The chemical problem at this site was how to cover a long, oily helical surface while coping with the charges scattered along it. The target, the small subunit of exodeoxyribonuclease 7 from Myxococcia, offered leucine, valine, phenylalanine and methionine side chains, with glutamates and a lysine close by and a short loop linking the helices.

Target sequence: MTAPDPALAPATDAAPRFEDLVGELEHIVAQLESGQLPLEKSLEAFERGMGLSKQAAAILDAAELKVEQLAGTATAPRTEPFDPR

Starting minibinder, 93 residues: SEEEKKEVEENVEGWDEEINDLVFKYAARSDNEEFIRKLREIRSIYQKVKEKFLRELRKTKNPIEFRLFSKLFSAFAKLVINEIEREAEEYLR

Predicted structure:
Amino acid sequence: MTAPDPALAPATDAAPRFEDLVGELEHIVAQLESGQLPLEKSLEAFERGMGLSKQAAAILDAAELKVEQLAGTATAPRTEPFDPR
Amino acid sequence: SEEEKKEVEENVEGWDEEINDLVFKYAARSDNEEFIRKLREIRSIYQKVKEKFLRELRKTKNPIEFRLFSKLFSAFAKLVINEIEREAEEYLR
């Protein structure tokens, strides 16, 4: 039983989350590996997958840079990791 | 890194060789121009995707992006091989 709609629960139009990008990527890879897509649709899927890969990597790079900035703060007590909102 | 890059390049060379061999084998045994044209078109599409893949792979410094790109291309290359075999099966029937 698929969850009724986790996409419905986070109905915000904010930038895509890393987990959402990876999930769509896994779906695209599975479609390509199945060999059942017509070649034209496979081209579209491949190009979409590369775009998603770039977005996922950009999210990780941005998060990594932000952690480095926080770890480098000069304040005497170290800031705790941010609580997610 | 250099070892992962070398491994990916070796995989691409393997896919190149297999696809070229399949297209050559089936095209050389056929007088059907439409079939030959379809095989060459499939190879042309593969080459375009490969060039885009290698160009983007060369730009990336992120190892996760590198691995995701490589996984996508491997899946696409397998699909191309299956498509060539499918066209040949239809032609031979």
């Amino acid at each position: 039983m698929t969850a009724p709609d986790p996409a419905l629960a986070p109905a915000t139009d904010a930038a895509p989350r890393f987990e959402d990008l990876v999930g769509e990527l896994e779906h695209i890879v599975a479609q390509l590996e199945s060999g059942q897509l017509p070649l034209e649709k496979s081209l579209e899927a491949f190009e979409r997958g590369m775009g998603l890969s770039k977005q996922a990597a950009a999210i990780l790079d941005a998060a990594e840079l932000k952690v480095e900035q926080l770890a480098g703060t000069a304040t005497a007590p170290r800031t705790e990791p941010f609580d997610p909102r | 890194s250099e070892e992962e890059k070398k491994e990916v390049e070796e995989n691409v060379e393997g896919w190149d060789e297999e696809i070229n061999d399949l297209v050559f084998k089936y095209a050389a045994r056929s007088d059907n121009e439409e079939f030959i044209r379809k095989l060459r078109e499939i190879r042309s599409i593969y080459q375009k995707v490969k060039e885009k893949f290698l160009r983007e792979l060369r730009k990336t410094k992120n190892p996760i992006e590198f691995r995701l790109f490589s996984k996508l291309f491997s899946a696409f290359a397998k699909l191309v091989i299956n498509e060539i075999e499918r066209e040949a099966e239809e032609y031979l029937r």

The binder met this surface mainly with its second and third helices. Each step tested one replacement in the best design so far, the current lead. All structures and outcomes here were computed, and none was verified by experiment.

## Step 1: position 72

Under leucine 72 to valine, the interface was predicted to become neither stronger nor weaker. Leu72, on the binder's third helix, lay against the target's Leu25, Val29, Phe46, Gly49 and Met50. The shorter valine no longer reached Val29 or Met50, but the hydrophobic contact that remained was apparently enough. Leucine stayed.

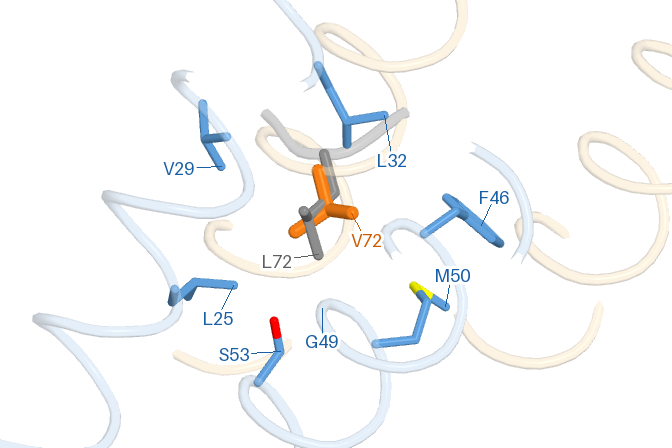
Leucine 72 to valine near target Leu25, Val29, Phe46, Gly49 and Met50, with the old side chain gray, the new one orange and target residues blue, as in all the close-ups. Only one of the repeated predictions is pictured each time, with dashes for its possible hydrogen bonds; the text goes by what most predictions agree on, which may be fewer bonds.

## Step 2: position 52

Binding-wise, the lysine 52 to isoleucine variant was unchanged in the prediction. Lys52, on the binder's second helix, only grazed the target's Glu47 and Met50, and isoleucine did the same. With so little contact, there was probably little to gain by trading charge for hydrophobicity. Lysine was retained.

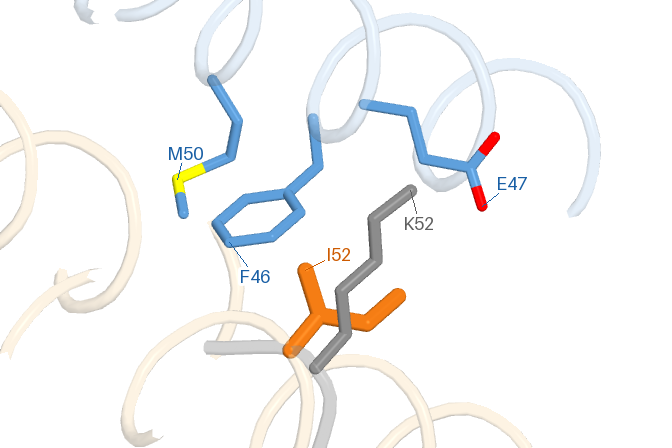
Lysine 52 to isoleucine beside target Phe46, Glu47 and Met50.

## Step 3: position 79

Once leucine 79 to tyrosine was made, the predicted interaction with the target was greatly strengthened. Leu79, on the third helix, had rested on the target's Leu32 and Ser42. Tyrosine kept both, extended to Gly35, Leu37 and Leu39, and hydrogen-bonded to the backbone of Leu37 and Leu39.

A loop often leaves backbone polar groups available, and tyrosine can reach them with its hydroxyl while its ring covers nonpolar neighbors. That combination plausibly explained the gain. Elsewhere, binder Ala75 took over from Leu72 in touching target Val29, and binder Ile42 lost target Leu39. This variant became the current lead.

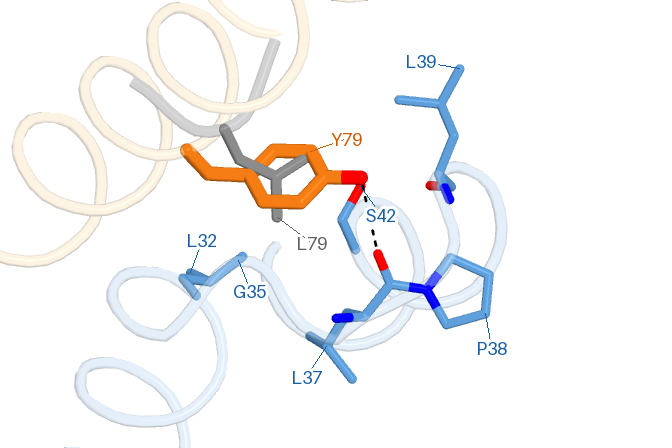
Leucine 79 to tyrosine among target Leu32, Gly35, Leu37, Pro38, Leu39 and Ser42.

## Step 4: position 49

With valine 49 to alanine in place, the target was predicted to be engaged better than by the current lead. Both side chains sat against the target's Phe46 from the second helix. Nearby, binder Ile42 regained target Leu39 and binder Lys48 met target Leu43, while binder Asn62 and Ala75 lost their packing on Ala57 and Val29, respectively. The smaller side chain may have let this stretch of helix settle more comfortably against the target. Ala49 was carried forward alongside Tyr79.

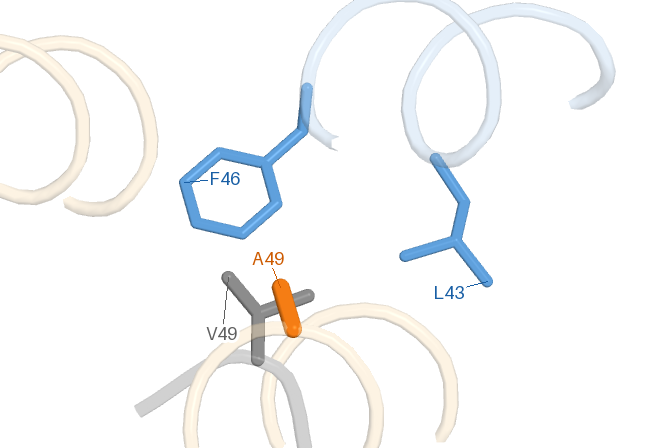
Valine 49 to alanine next to target Leu43 and Phe46.

## Step 5: position 49

The alanine 49 to glutamate variant's predicted affinity sank below that of the current lead. Glutamate kept the contact with target Phe46 and added Leu43 and Glu47, but this put two negative charges close together. The binder's Ile42, Lys48 and Lys52 also lost contacts, although Ile45, Lys71 and Ala75 gained some. Repulsion, along with the cost of placing a carboxylate against nonpolar residues, likely outweighed the extra reach. Alanine stayed.

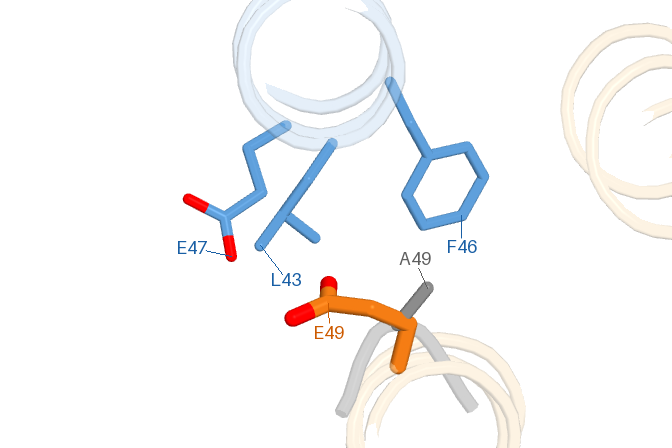
Alanine 49 to glutamate facing target Leu43, Phe46 and Glu47.

## Step 6: position 63

Under proline 63 to leucine, the modelled interface came out about as strong as before. Pro63, at the start of the binder's third helix, touched Pro84 in the target's tail, whereas leucine found no lasting partner. A hydrogen bond from binder Arg86 to the backbone of target Gly35 also disappeared. Neither loss seemed to matter much, and the current lead stood.

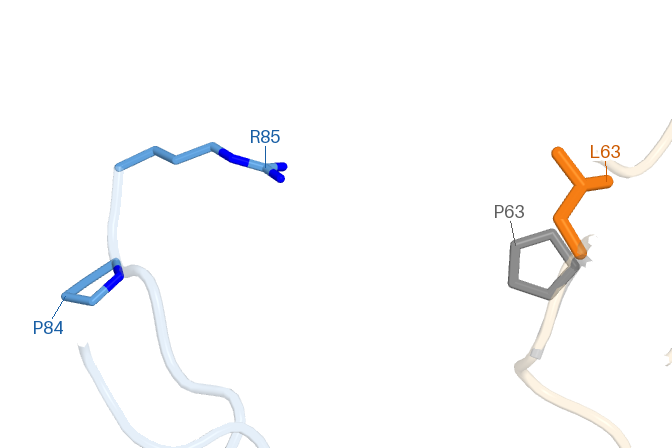
Proline 63 to leucine near target Pro84 and Arg85.

## Step 7: position 63

For binding, the proline 63 to valine variant was computed to be unchanged. Like leucine, valine gave up the contact with target Pro84 without forming a stable new one. Taken together, the two replacements suggested that this touch on the tail contributed little. Proline remained.

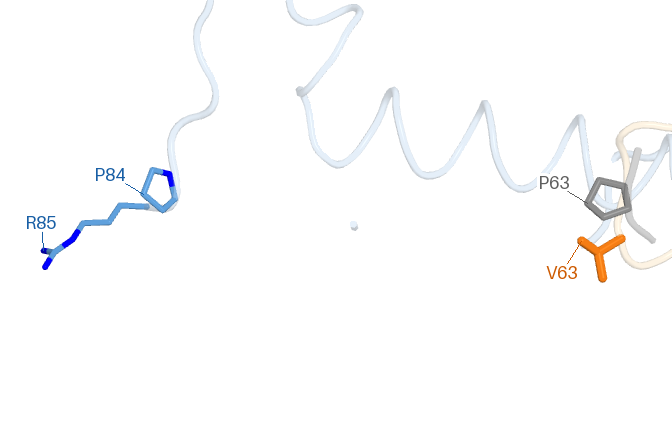
Proline 63 to valine near target Pro84 and Arg85.

## Step 8: position 68

Once leucine 68 to histidine was made, the predicted interaction was preserved at the level of the current lead. Histidine lay against the target's Leu25 and Ser53 from the third helix, just as leucine had. A spot bordered by both a leucine and a serine could plausibly accept a more polar ring. Added contacts from binder Asn62, Lys71 and Leu72 brought no clear benefit, and leucine was kept.

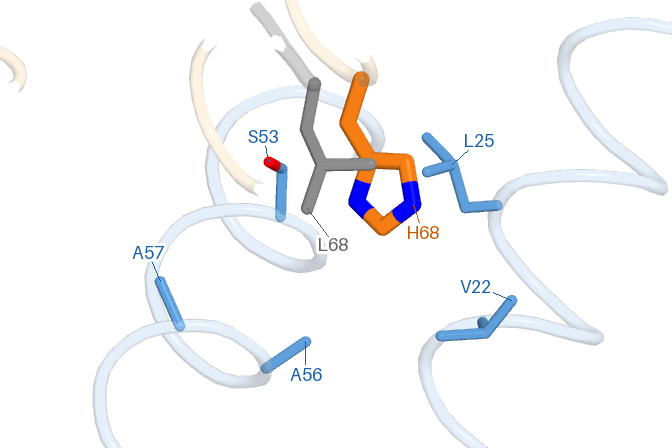
Leucine 68 to histidine among target Val22, Leu25, Ser53, Ala56 and Ala57.

## Step 9: position 64

With isoleucine 64 to valine in place, the target was expected to be engaged about as well as by the current lead. Ile64, early in the third helix, leaned on the target's Leu60. Valine held that contact and also touched Ala57. Both are branched hydrophobic residues, and one carbon fewer seemed to make little difference here. The replacement was not adopted.

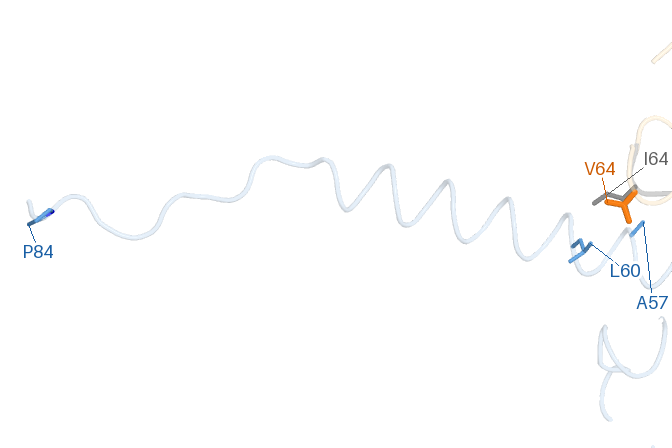
Isoleucine 64 to valine beside target Ala57, Leu60 and Pro84.

## Step 10: position 82

The asparagine 82 to arginine variant's modelled affinity stayed roughly level with the current lead. Asn82, farther along the third helix, had no persistent contact with the target, while the longer arginine hydrogen-bonded to the backbone of target Glu33. Such a bond at the rim competes with water and restrains a flexible side chain, which may be why it added no clear advantage. Asparagine stayed.

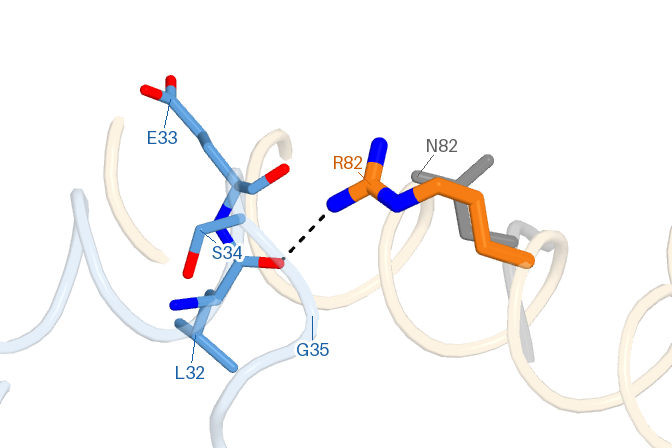
Asparagine 82 to arginine near target Leu32, Glu33, Ser34 and Gly35.

## Step 11: position 69

Under phenylalanine 69 to methionine, the interface was predicted to become stronger. Phe69, on the third helix, had spanned the target's Met50, Ser53 and Lys54, whereas methionine touched only Met50. Around it, binder Phe53 shifted from target Phe46 to Met50, Asn62 regained target Ala57, and Ile64 reached target Phe18. Binder Tyr79 and Arg86 both let go of target Gly35.

The replaced residue's own contacts did not explain the gain. One reading is that a flexible thioether chain left its neighbors more room to fit than the rigid ring had. Met69 joined Ala49 and Tyr79 in the current lead.

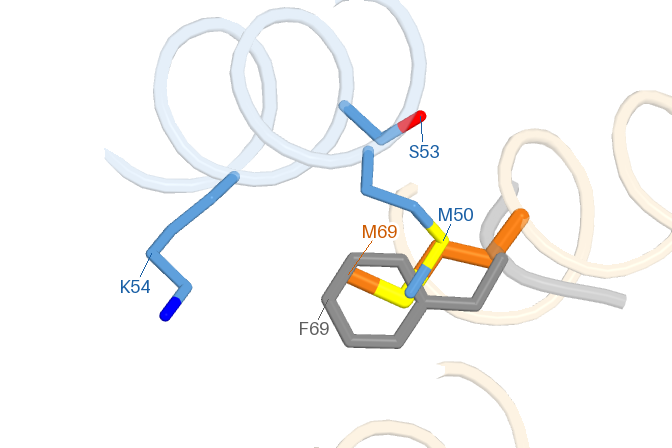
Phenylalanine 69 to methionine against target Met50, Ser53 and Lys54.

## Step 12: position 49

In terms of predicted binding, the alanine 49 to aspartate variant was impaired. Aspartate still touched target Phe46 but, like glutamate earlier, brought a negative charge near target Glu47. Binder Lys48 lost target Leu43 and binder Leu72 lost target Leu25, and gains at binder Lys71, Ala75 and Arg86 did not compensate. Since both acids fared worse despite their different lengths, charge was the likely shared cause. Alanine was retained.

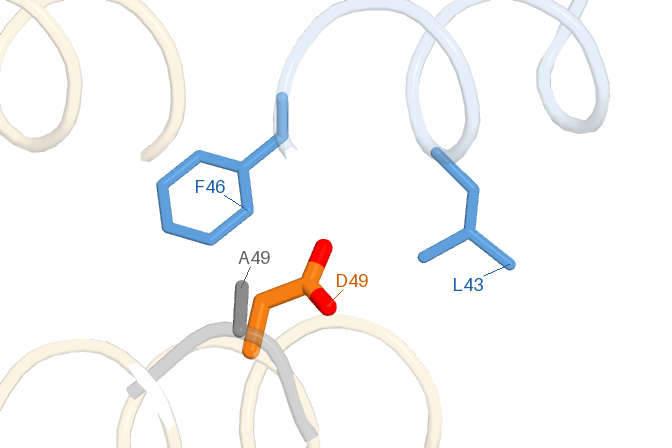
Alanine 49 to aspartate next to target Leu43 and Phe46.

## Step 13: position 76

Once phenylalanine 76 to methionine was made, the computed interaction held at about the level of the current lead. From the third helix, methionine covered the same target residues as the ring had: Leu32, Ser42 and Phe46. Binder Ala75 and Tyr79 picked up contacts while Leu72 lost one. The position appeared to accept hydrophobic bulk whether aromatic or not. Phenylalanine stayed.

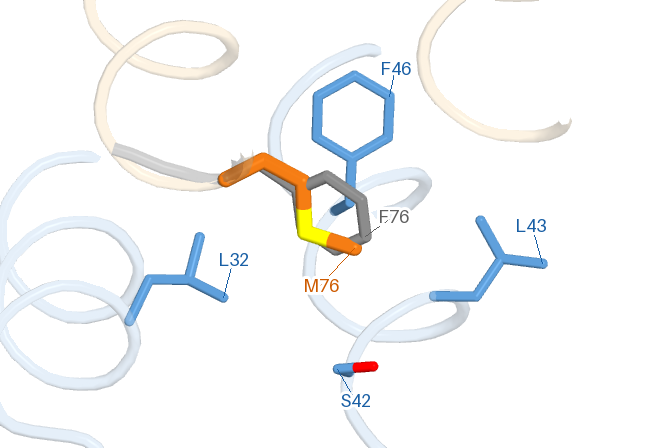
Phenylalanine 76 to methionine among target Leu32, Ser42, Leu43 and Phe46.

## Step 14: position 52

With lysine 52 to methionine in place, the modelled binder engaged the target about as well as the current lead did. By now Lys52 rested against target Glu47, and methionine added Phe46 and Met50 to that contact. The extra nonpolar coverage may merely have offset losing a positive charge near an acid. As with isoleucine, there was no clear gain, so lysine remained.

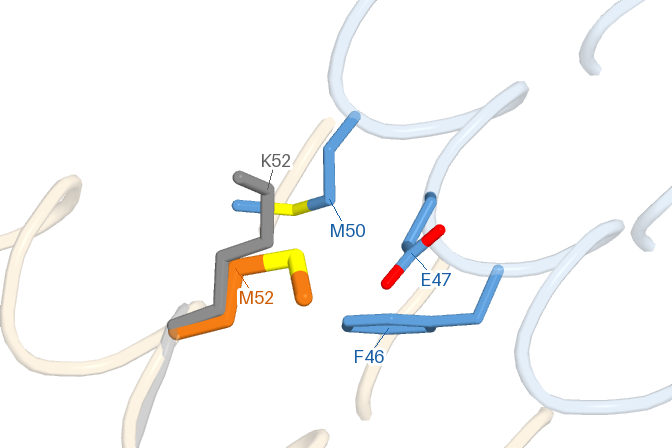
Lysine 52 to methionine beside target Phe46, Glu47 and Met50.

## Step 15: position 45

The isoleucine 45 to valine variant's affinity was predicted to stay level with the current lead. Ile45, on the second helix, touched the target's Leu39. Valine touched both Leu39 and Leu43, while binder Lys48 lost its contact with Leu43. This looked like an even exchange on the same hydrophobic patch, and isoleucine was kept.

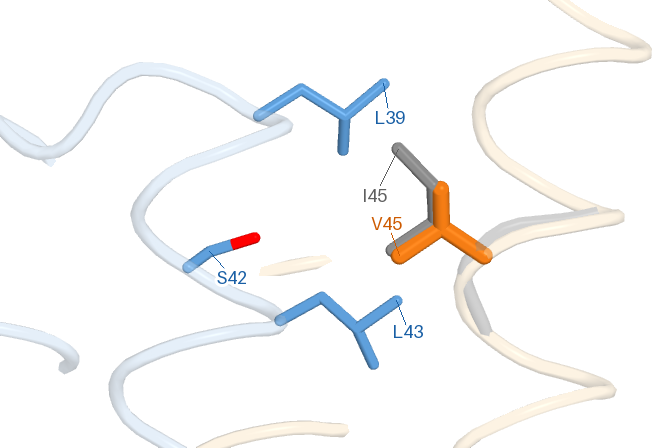
Isoleucine 45 to valine near target Leu39, Ser42 and Leu43.

## Step 16: position 86

Under arginine 86 to lysine, the predicted interface was neither stronger nor weaker. Arg86, late in the third helix, only brushed target Gly35 in the current lead, and lysine did likewise. Exchanging one long positive side chain for another at the fringe changed little chemically. Arginine stayed.

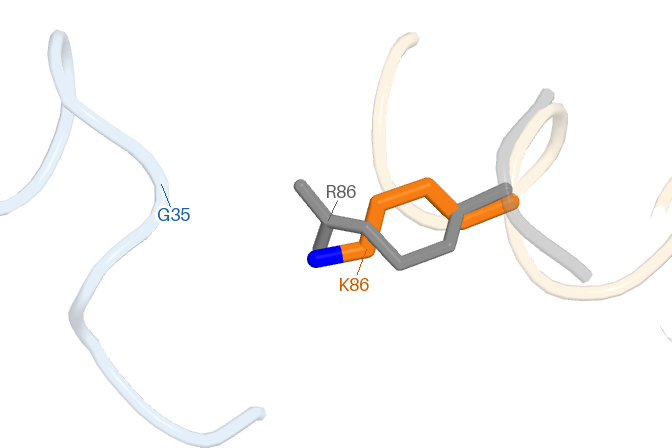
Arginine 86 to lysine near target Gly35.

## Step 17: position 62

The asparagine 62 to serine variant was essentially unchanged in predicted binding. Asn62, in the loop before the binder's third helix, packed against target Ala57 and hydrogen-bonded to its backbone and to target Asp61. Serine lost those bonds and only skimmed Ala57. Water may have substituted readily at this end of the interface, though the contacts alone did not explain the tolerance. Asparagine was retained.

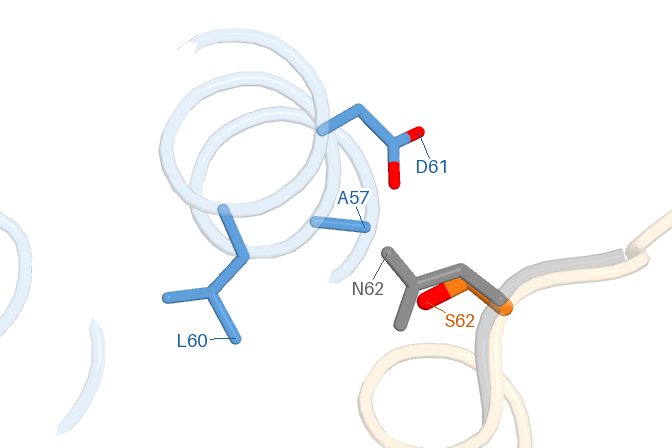
Asparagine 62 to serine beside target Ala57, Leu60 and Asp61.

## Step 18: position 75

Once alanine 75 to glycine was made, the interaction was predicted to remain as in the current lead. Ala75, on the third helix, had placed its methyl group against target Leu32, while glycine made only glancing contact with Leu32 and Glu33. Binder Lys78 formed a salt bridge with target Glu33, which may have balanced the lost packing and glycine's poorer helix propensity. Alanine stayed.

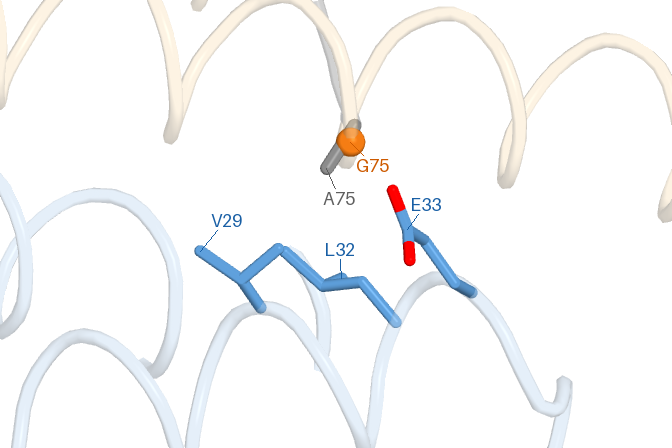
Alanine 75 to glycine near target Val29, Leu32 and Glu33.

## The resulting design

The best design overall combined leucine 79 to tyrosine, valine 49 to alanine and phenylalanine 69 to methionine. Its predicted binding was far better than that of the starting design, and its interface was modelled with confidence.

Final sequence: SEEEKKEVEENVEGWDEEINDLVFKYAARSDNEEFIRKLREIRSIYQKAKEKFLRELRKTKNPIEFRLMSKLFSAFAKYVINEIEREAEEYLR

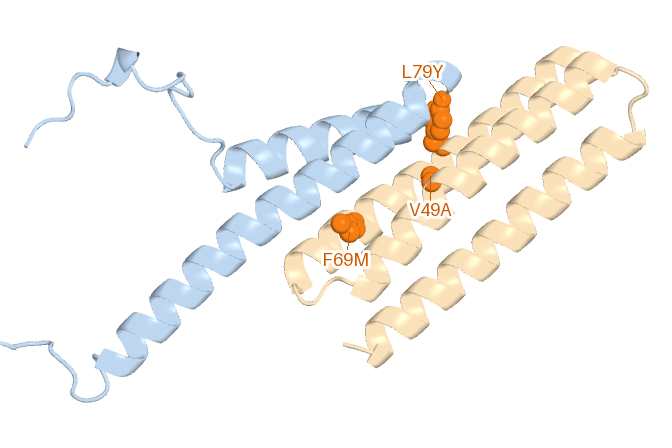
The whole final complex, with the target pale blue, the binder pale orange and the side chains that differ from the start shown as orange spheres.

## What this target wants

The predictions favored a hydrophobic binder face, with Leu68, Leu72, Phe73, Ala75 and Phe76 covering the target's Leu25, Leu32 and Phe46. Binder Ile42 and Ile45 extended it to target Leu39, and Ile64 to target Phe18 and Leu60. This face tolerated some variation, including valine at 45, 64 or 72, methionine at 76 and histidine at 68, each tried singly.

The clearest preferences lay at three binder positions. Position 79 gave the largest predicted gain with tyrosine, which both packed against the target's loop and hydrogen-bonded to the backbone of Leu37, Pro38 and Leu39 in the final model. Position 49 favored a small, uncharged side chain against target Phe46. Position 69 favored flexible methionine over phenylalanine against target Met50.

At the edges, binder Glu56 and Lys71 formed salt bridges with target Lys54 and Glu26, respectively, though their value was never tested. The replacements tried at binder positions 52, 62, 63, 82 and 86 made little difference, even when they added contacts. What the predictions disfavored most clearly was an acidic side chain at binder position 49, beside the target's Phe46 and within range of its Glu47.